The target was the plasmid maintenance system killer protein from Hyphomicrobiales: MIKTFKHQGLYELFYEGATAKIDKKMHARIIVRLDRLEQVASISELNLPGYDFHSLKGFKPTRYTIHVNGPWCITFEIEDGDVYNVDFEQYH

The starting binder was a nanobody: EVQLVESGGGLVQTGGSLRLSCTASGSISDFQFMGWYRQVPGTQYELVAGILSSGRILYEDSVKGRFTISRDNAKNTLYLQMNSLKPEDTGMYYCAGLREDALGASWGQGTQVTVSS

Predicted complex (target, then binder):
């Protein structure tokens, strides 16, 4: 289950389905990806086409990323099947 | 390419009800997300209600308790039951769906809902 968000726009998309803080062209893909994170039981379930799932170097605890659109990614941490500190960041 | 066609809009008095339908040209079981959006002229689109393949349902706060989203996979149709309609519900209502691995959502052409006082 998703327990915490760092990005208010993701929080709004997850619970309300809309936000003014993120470009509307990305909303549907973000909603779907957040729903996948909500249901995840193991990180291997995130190895999906178009997600480019991988860990980010240099973080403790380990942070992961999944791709949304262009340089934009959803990043997060996982502990005991729960998802924490969900953020929306630009990565190359 | 899946086409989405909305129907069921019209003119209704305050307090009335309408049921919107969105029929797909193909199977909707592959949609990870389907939703109803609305736009009042001169404003941005807003999500009214959405349903995910997980069964999770999203409602915009102003429609909670009045609107119900549902889908019938056998009929390839998404529904929006709108009760206790208010003038502020007036707008163009669009059906949208996002398939697994699609680059963008599919959109219908819209159906007009007008609520008179």
């Amino acid at each position: 289950m998703i327990k915490t968000f760092k990005h208010q726009g993701l929080y709004e998309l997850f619970y309300e389905g809309a936000t003014a803080k993120i470009d509307k062209k990305m909303h549907a893909r973000i909603i779907v990806r957040l729903d996948r994170l909500e249901q995840v039981a193991s990180i291997s379930e995130l190895n999906l086409p178009g997600y480019d799932f991988h860990s980010l170097k240099g973080f403790k605890p380990t942070r992961y990323t999944i791709h949304v659109n262009g340089p934009w990614c959803i990043t997060f941490e996982i502990e005991d099947g729960d998802v924490y500190n969900v953020d929306f960041e630009q990565y190359h | 390419e899946v086409q989405l066609v909305e129907s069921g809009g019209g003119l209704v008095q305050t307090g009335g009800s309408l049921r919107l339908s969105c029929t797909a040209s193909g199977s909707i079981s592959d949609f990870q997300f389907m939703g109803w959006y609305r736009q009042v002229p001169g404003t941005q689109y807003e999500l009214v209600a959405g349903i995910l393949s997980s069964g999770r349902i999203l409602y915009e706060d102003s429609v909670k308790g009045r609107f119900t989203i549902s889908r019938d996979n056998a009929k390839n149709t998404l529904y929006l039951q709108m009760n206790s309609l208010k003038p502020e519900d007036t707008g163009m209502y669009y059906c949208a769906g996002l398939r697994e691995d699609a680059l963008g959502a599919s959109w219908g052409q819209g159906t007009q809902v007008t609520v008179s006082s």

The site centered on a helical stretch of the target, where Ala28, Ile31 and Val32 formed a hydrophobic patch among the charged Arg29, Arg33, Asp35 and Arg36. The nanobody's CDR1 lay over Ile31 and Val32, CDR2 reached Phe14, Ile31 and Asp35, and CDR3 met Ala28, Arg29 and Arg36. Residues are numbered sequentially along each chain, without an antibody numbering scheme. Every structure and outcome here came from computational prediction, not from an experiment.

## Design 1: Ser54Thr and Leu58Lys

In CDR2, Ser54 hydrogen-bonded to target Asp35, and Leu58 rested against target Ile31. Together, Ser54Thr and Leu58Lys were predicted to weaken binding, and the parent sequence, the best so far, was kept. The variant had no reliable placement on the target. A charge beside Ile31 may have been costly, but threonine could also have contributed.

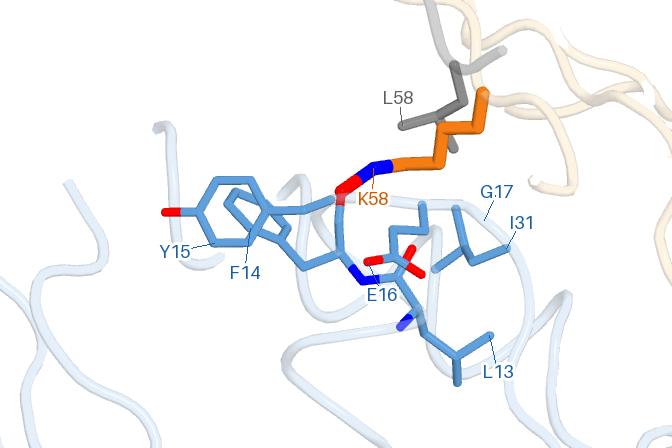
Leu58Lys near target Leu13 to Gly17 and Ile31, with the old side chain gray, the new one orange and target residues blue. Dashes in these pictures mark polar contacts in a single prediction; some don't hold up in repeat predictions, and the text doesn't count them.

## Design 2: Leu58Ser

Leu58Ser alone put a small polar residue in place of the leucine touching target Ile31. The calculation disfavored it. The binding geometry became uncertain, plausibly because serine offered too little nonpolar surface to cover an isoleucine.

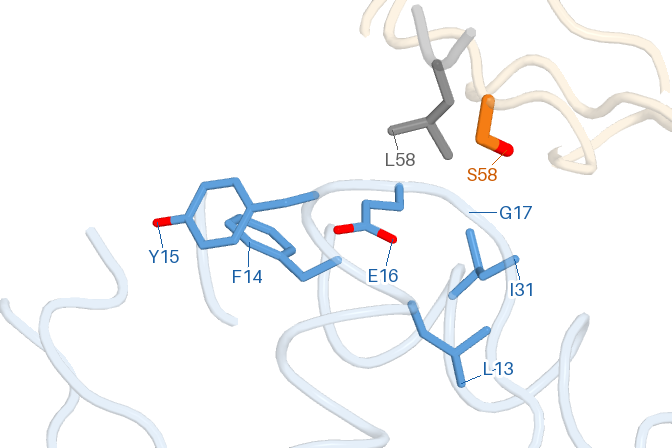
Leu58Ser beside target Leu13 to Gly17 and Ile31.

## Design 3: Leu58Ile and Tyr59Phe

Leu58Ile reshaped the same contact with target Ile31, while Tyr59Phe removed the hydroxyl from a residue that grazed target Glu16. Predicted affinity fell. No dependable complex emerged, so either isoleucine's different branching or the missing hydroxyl could have mattered.

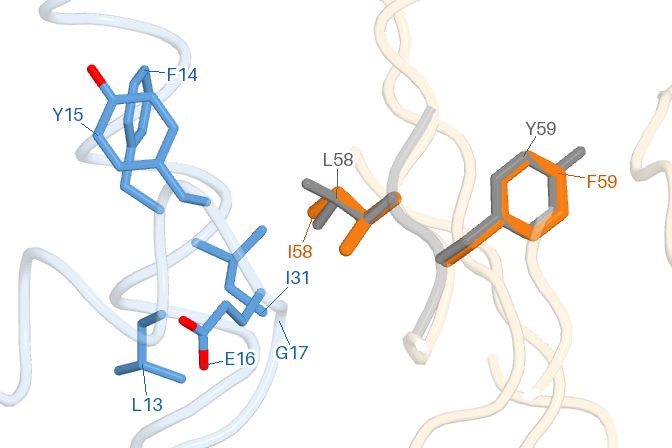
Leu58Ile and Tyr59Phe with target Leu13 to Gly17 and Ile31.

## Design 4: Leu58Asp

Leu58Asp exchanged the hydrophobic partner of target Ile31 for an acid. This was expected to hurt, leaving the starting nanobody as the parent sequence. Its contacts could not be assigned, but a carboxylate is costly to strip of water and probably suited Ile31 poorly.

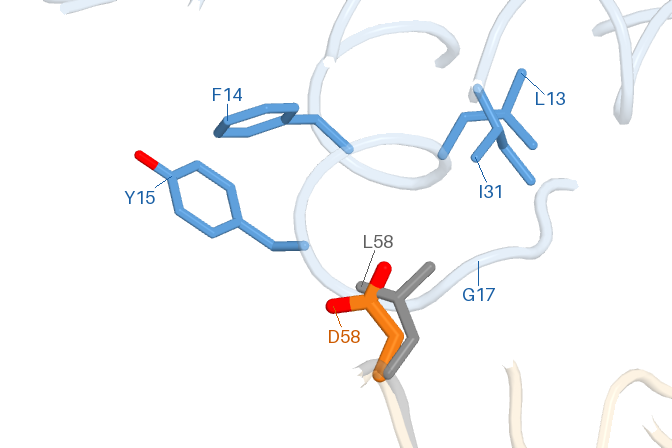
Leu58Asp, overlaid on the earlier design's pose, near target Phe14, Tyr15 and Ile31.

## Design 5: Phe33Leu

In CDR1, Phe33Leu replaced an aromatic ring lying across target Ile31 and Val32. The substitution was predicted to strengthen binding and was carried forward. Leu33 only brushed Val32, but binder Ser53 gained hydrogen bonds to target Asp35 and Gln39, and Ser54 added a backbone hydrogen bond to Asp35. Binder Leu47 lost contact with target Gly17, as did binder Leu98 with target Arg29. The smaller side chain may have let CDR2 settle closer to the helix.

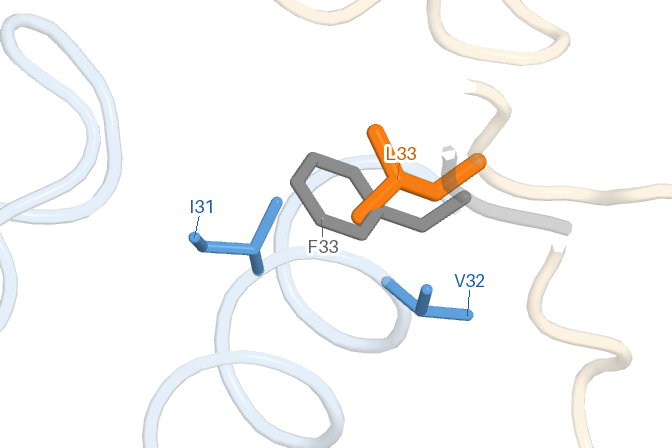
Phe33Leu opposite target Ile31 and Val32.

## Design 6: Leu52Val and Glu100Leu

Leu52Val shortened a side chain touching target Ile31 and Asp35. Glu100Leu removed a CDR3 acid that formed a salt bridge with target Arg36, lay against Val32 and Tyr51, hydrogen-bonded to Tyr51 and made a backbone hydrogen bond with Arg33. Predicted affinity fell sharply. The nanobody could not be placed with confidence. Losing the charge pair was a likely cause, although valine's shorter reach may have added to it.

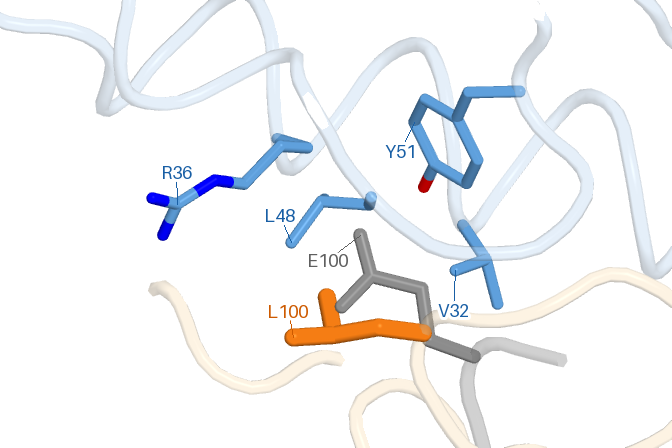
Glu100Leu among target Val32, Arg36, Leu48 and Tyr51.

## Design 7: Gln32Tyr

Binder Gln32 leaned on target Val32, and Gln32Tyr introduced a ring there. The calculation strongly disfavored the change and gave no trustworthy arrangement of the chains. Tyrosine may have been too bulky and rigid for the space between CDR1 and the helix.

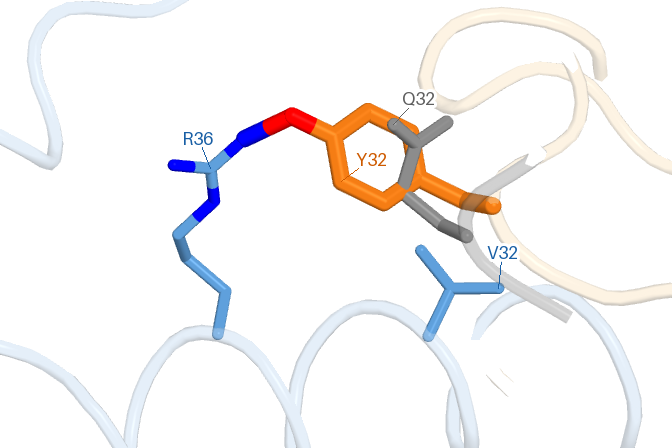
Gln32Tyr next to target Val32 and Arg36.

## Design 8: Leu52Ala and Ser53Thr

Leu52Ala cut back the side chain against target Ile31 and Asp35, and Ser53Thr added a methyl group to the serine bonded to target Asp35 and Gln39. The pair was expected to hurt badly. No well-defined interface remained. As in design 6, a smaller residue 52 might have left a cavity, but neither design changed that position alone.

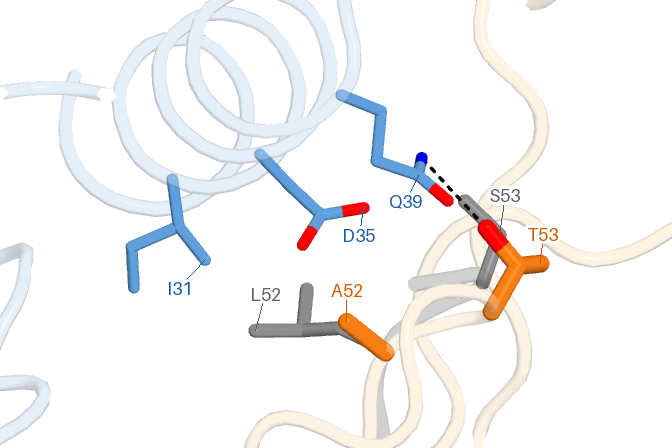
Leu52Ala and Ser53Thr facing target Ile31, Asp35 and Gln39.

## Design 9: Gln32Asn and Glu100Asp

Gln32Asn and Glu100Asp each removed a methylene, from the amide on target Val32 and the acid paired with target Arg36, respectively. Predicted affinity rose, and this became the parent sequence. Asn32 still touched Val32. Asp100 kept the salt bridge, the contacts with target Val32 and Tyr51 and the hydrogen bond to Tyr51, but lost the backbone bond with Arg33. Binder Leu33 now reached target Ala28. Shorter side chains may have supplied the same chemistry with less flexibility to lose, though their contributions could not be separated.

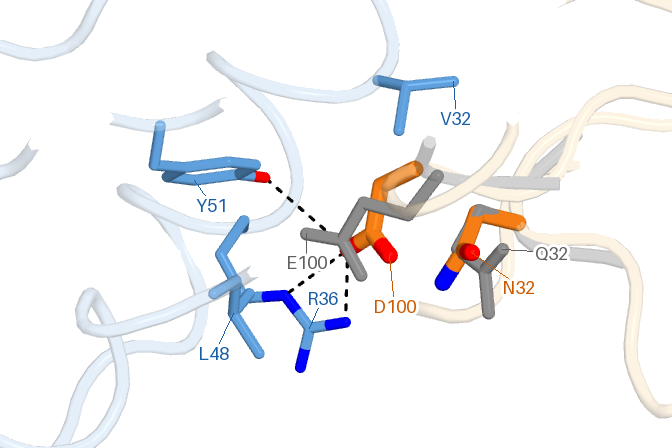
Gln32Asn and Glu100Asp with target Val32, Arg36, Leu48 and Tyr51.

## Design 10: Leu98Trp

Leu98Trp enlarged a CDR3 residue that covered target Ala28 and Val32. Predicted binding was essentially unchanged, so leucine stayed. Tryptophan retained only Ala28. Binder Leu58 picked up target Ile31, while binder Ser53 lost its hydrogen bond to target Asp35 and binder Asp101 parted from target Pro49. Gains and losses may have roughly cancelled.

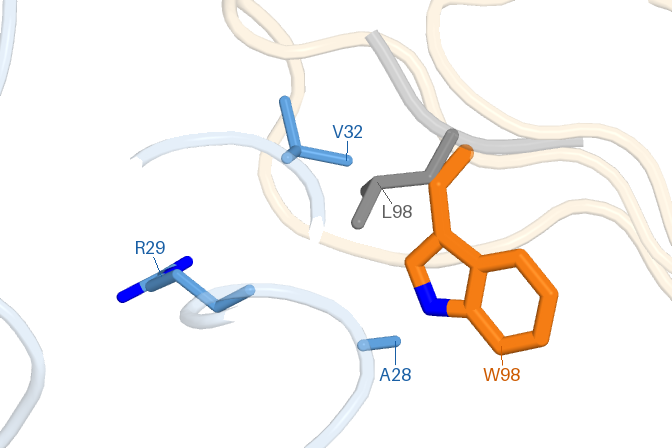
Leu98Trp beside target Ala28, Arg29 and Val32.

## Design 11: Ser53Arg and Asp100Asn

Ser53Arg put a long cation in place of the serine bonded to target Asp35, and Asp100Asn neutralized the residue engaging target Val32, Arg36 and Tyr51. This combination was predicted to weaken binding greatly. The model settled on no convincing complex. Asparagine could not preserve a salt bridge, and arginine may have crowded CDR2 despite complementing the charge of Asp35.

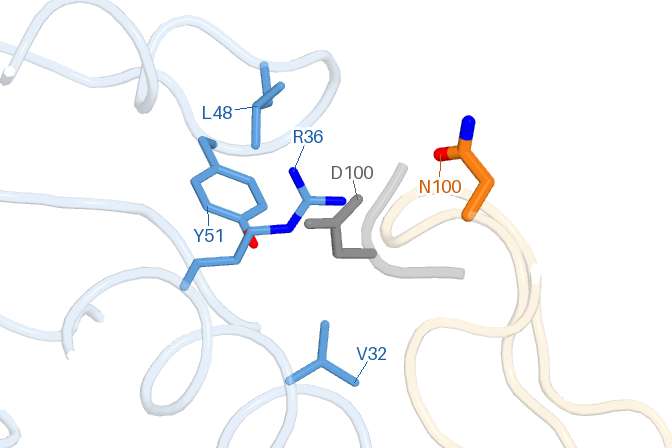
Asp100Asn amid target Val32, Arg36, Leu48 and Tyr51.

## Design 12: Leu103Pro and Ala105Leu

In CDR3, Leu103Pro replaced a residue making a backbone hydrogen bond with target Arg29, and Ala105Leu enlarged one with no persistent target contact. The calculation favored the pair, and both entered the parent sequence. Pro103 only skimmed Arg29, but Leu105 reached target Ala28, while binder Leu58 and Leu98 gained contact with target Ile31 and Arg29, respectively. Better coverage of the hydrophobic patch, a loop stiffened by proline, or both could have explained the gain.

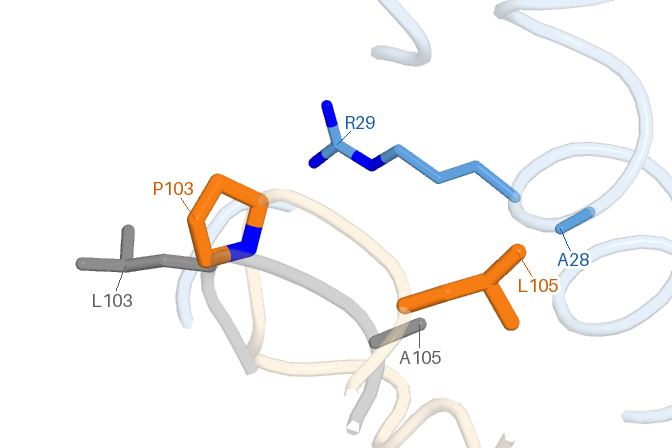
Leu103Pro and Ala105Leu near target Ala28 and Arg29.

## Design 13: Leu58Asn and Leu105Phe

Leu58Asn made the partner of target Ile31 polar, and Leu105Phe made the partner of target Ala28 aromatic. A large fall in predicted affinity followed, with the nanobody's position left unresolved. That agreed with the earlier polar substitutions at 58, although phenylalanine might also have fitted poorly.

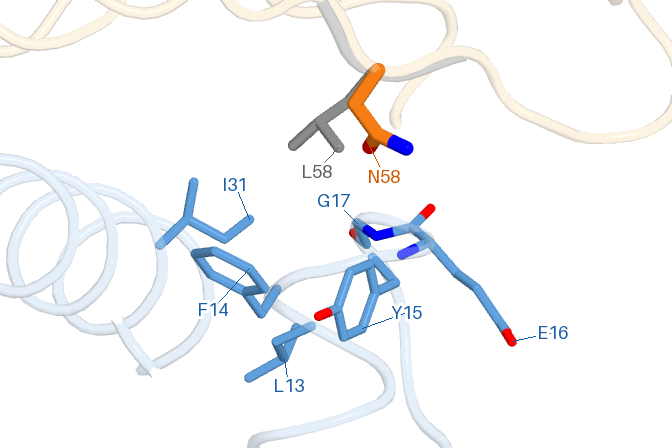
Leu58Asn, superimposed on the earlier design's pose, with target Leu13 to Gly17 and Ile31.

## Design 14: Asn32Leu and Asp100Phe

Asn32Leu and Asp100Phe replaced polar neighbors of target Val32 with hydrophobic ones; Asp100 had also touched target Tyr51 and paired with Arg36. The design was disfavored by the calculation. Leu32 maintained contact with Val32, but Phe100 found no lasting partner, and binder Ser54 lost its backbone hydrogen bond to target Asp35. The missing aspartate interactions seemed the likeliest cause.

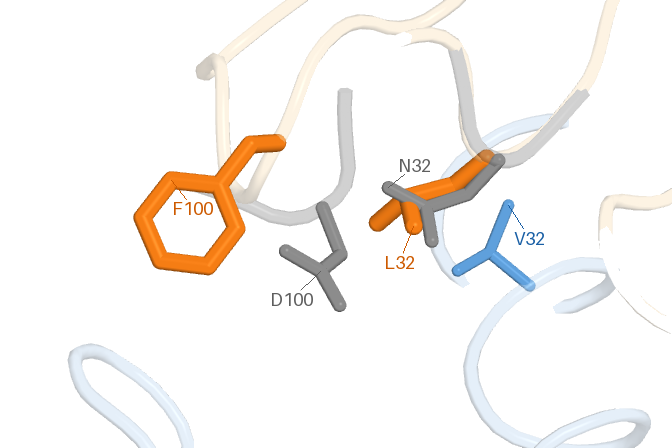
Asn32Leu and Asp100Phe around target Val32, with the old binder laid onto the new pose.

## Design 15: Arg56Ser and Leu58Phe

Binder Arg56 lay against target Phe14, hydrogen-bonded to its backbone and formed a salt bridge with Asp35, while Leu58 touched target Ile31. Arg56Ser with Leu58Phe was predicted to weaken binding severely. Phe58 spread across target Phe14, Tyr15, Glu16, Gly17 and Ile31, but Ser56 made no consistent contact, and binder Ser54 again lost its backbone bond to Asp35. The broader aromatic contact apparently could not replace an arginine linking separate parts of the target.

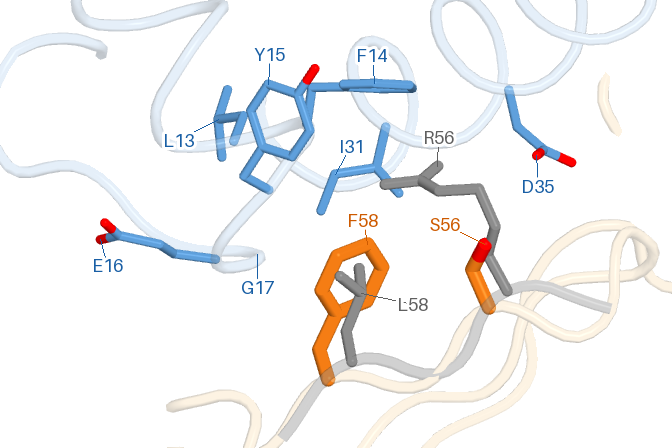
Arg56Ser and Leu58Phe with target Leu13 to Gly17, Ile31 and Asp35.

## Design 16: Leu105Val

Leu105Val shortened the side chain resting on target Ala28. It was expected to hurt, and leucine was retained. Valine no longer held the contact, although binder Pro103 gained a backbone hydrogen bond with target Arg29. This single substitution suggested that leucine's reach mattered in its own right.

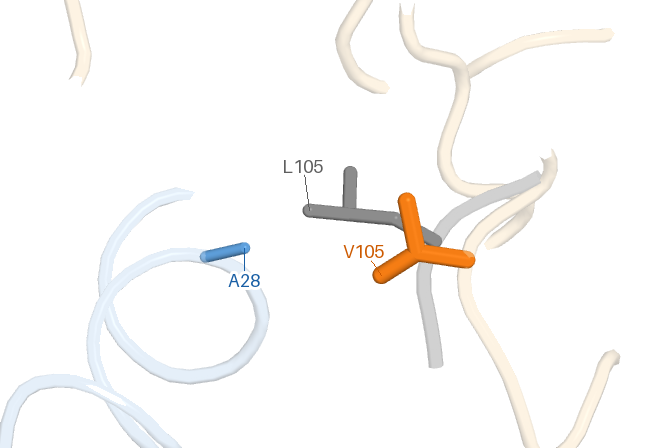
Leu105Val opposite target Ala28.

## The resulting nanobody

Design 12 was the best overall, with predicted binding far better than at the start. It carried Gln32Asn, Phe33Leu, Glu100Asp, Leu103Pro and Ala105Leu, and its interface was modelled with confidence.

Its sequence was: EVQLVESGGGLVQTGGSLRLSCTASGSISDFNLMGWYRQVPGTQYELVAGILSSGRILYEDSVKGRFTISRDNAKNTLYLQMNSLKPEDTGMYYCAGLRDDAPGLSWGQGTQVTVSS

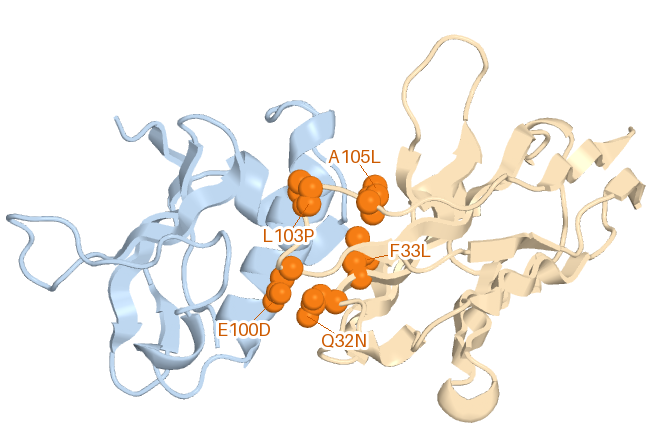
The final complex, with the target pale blue, the binder pale orange and side chains that differ from the start as orange spheres.

The predictions favored medium-sized aliphatic side chains over the target's hydrophobic patch: binder Leu33, Leu98 and Leu105 around Ala28, and Leu52 and Leu58 against Ile31. Single substitutions supported leucine at 33, 58 and 105, while 98 tolerated tryptophan without benefit.

Around that patch, they favored complementary polar groups. Binder Ser53 and Ser54 offered hydrogen bonds to target Asp35, Arg56 bridged target Asp35 and Phe14, and an acid at binder position 100 paired with target Arg36. These positions, like 52, were only changed in combinations, so their individual importance remained an inference. The same held for the benefit of Asn32 and Pro103.

By these calculations, a binder should avoid aromatic bulk at 32 and 33, polar residues at 58, shorter side chains at 52 and 105, and loss of charge at 56 or 100. The favored interface fitted leucines closely against the helix and kept its salt bridges to target Asp35 and Arg36.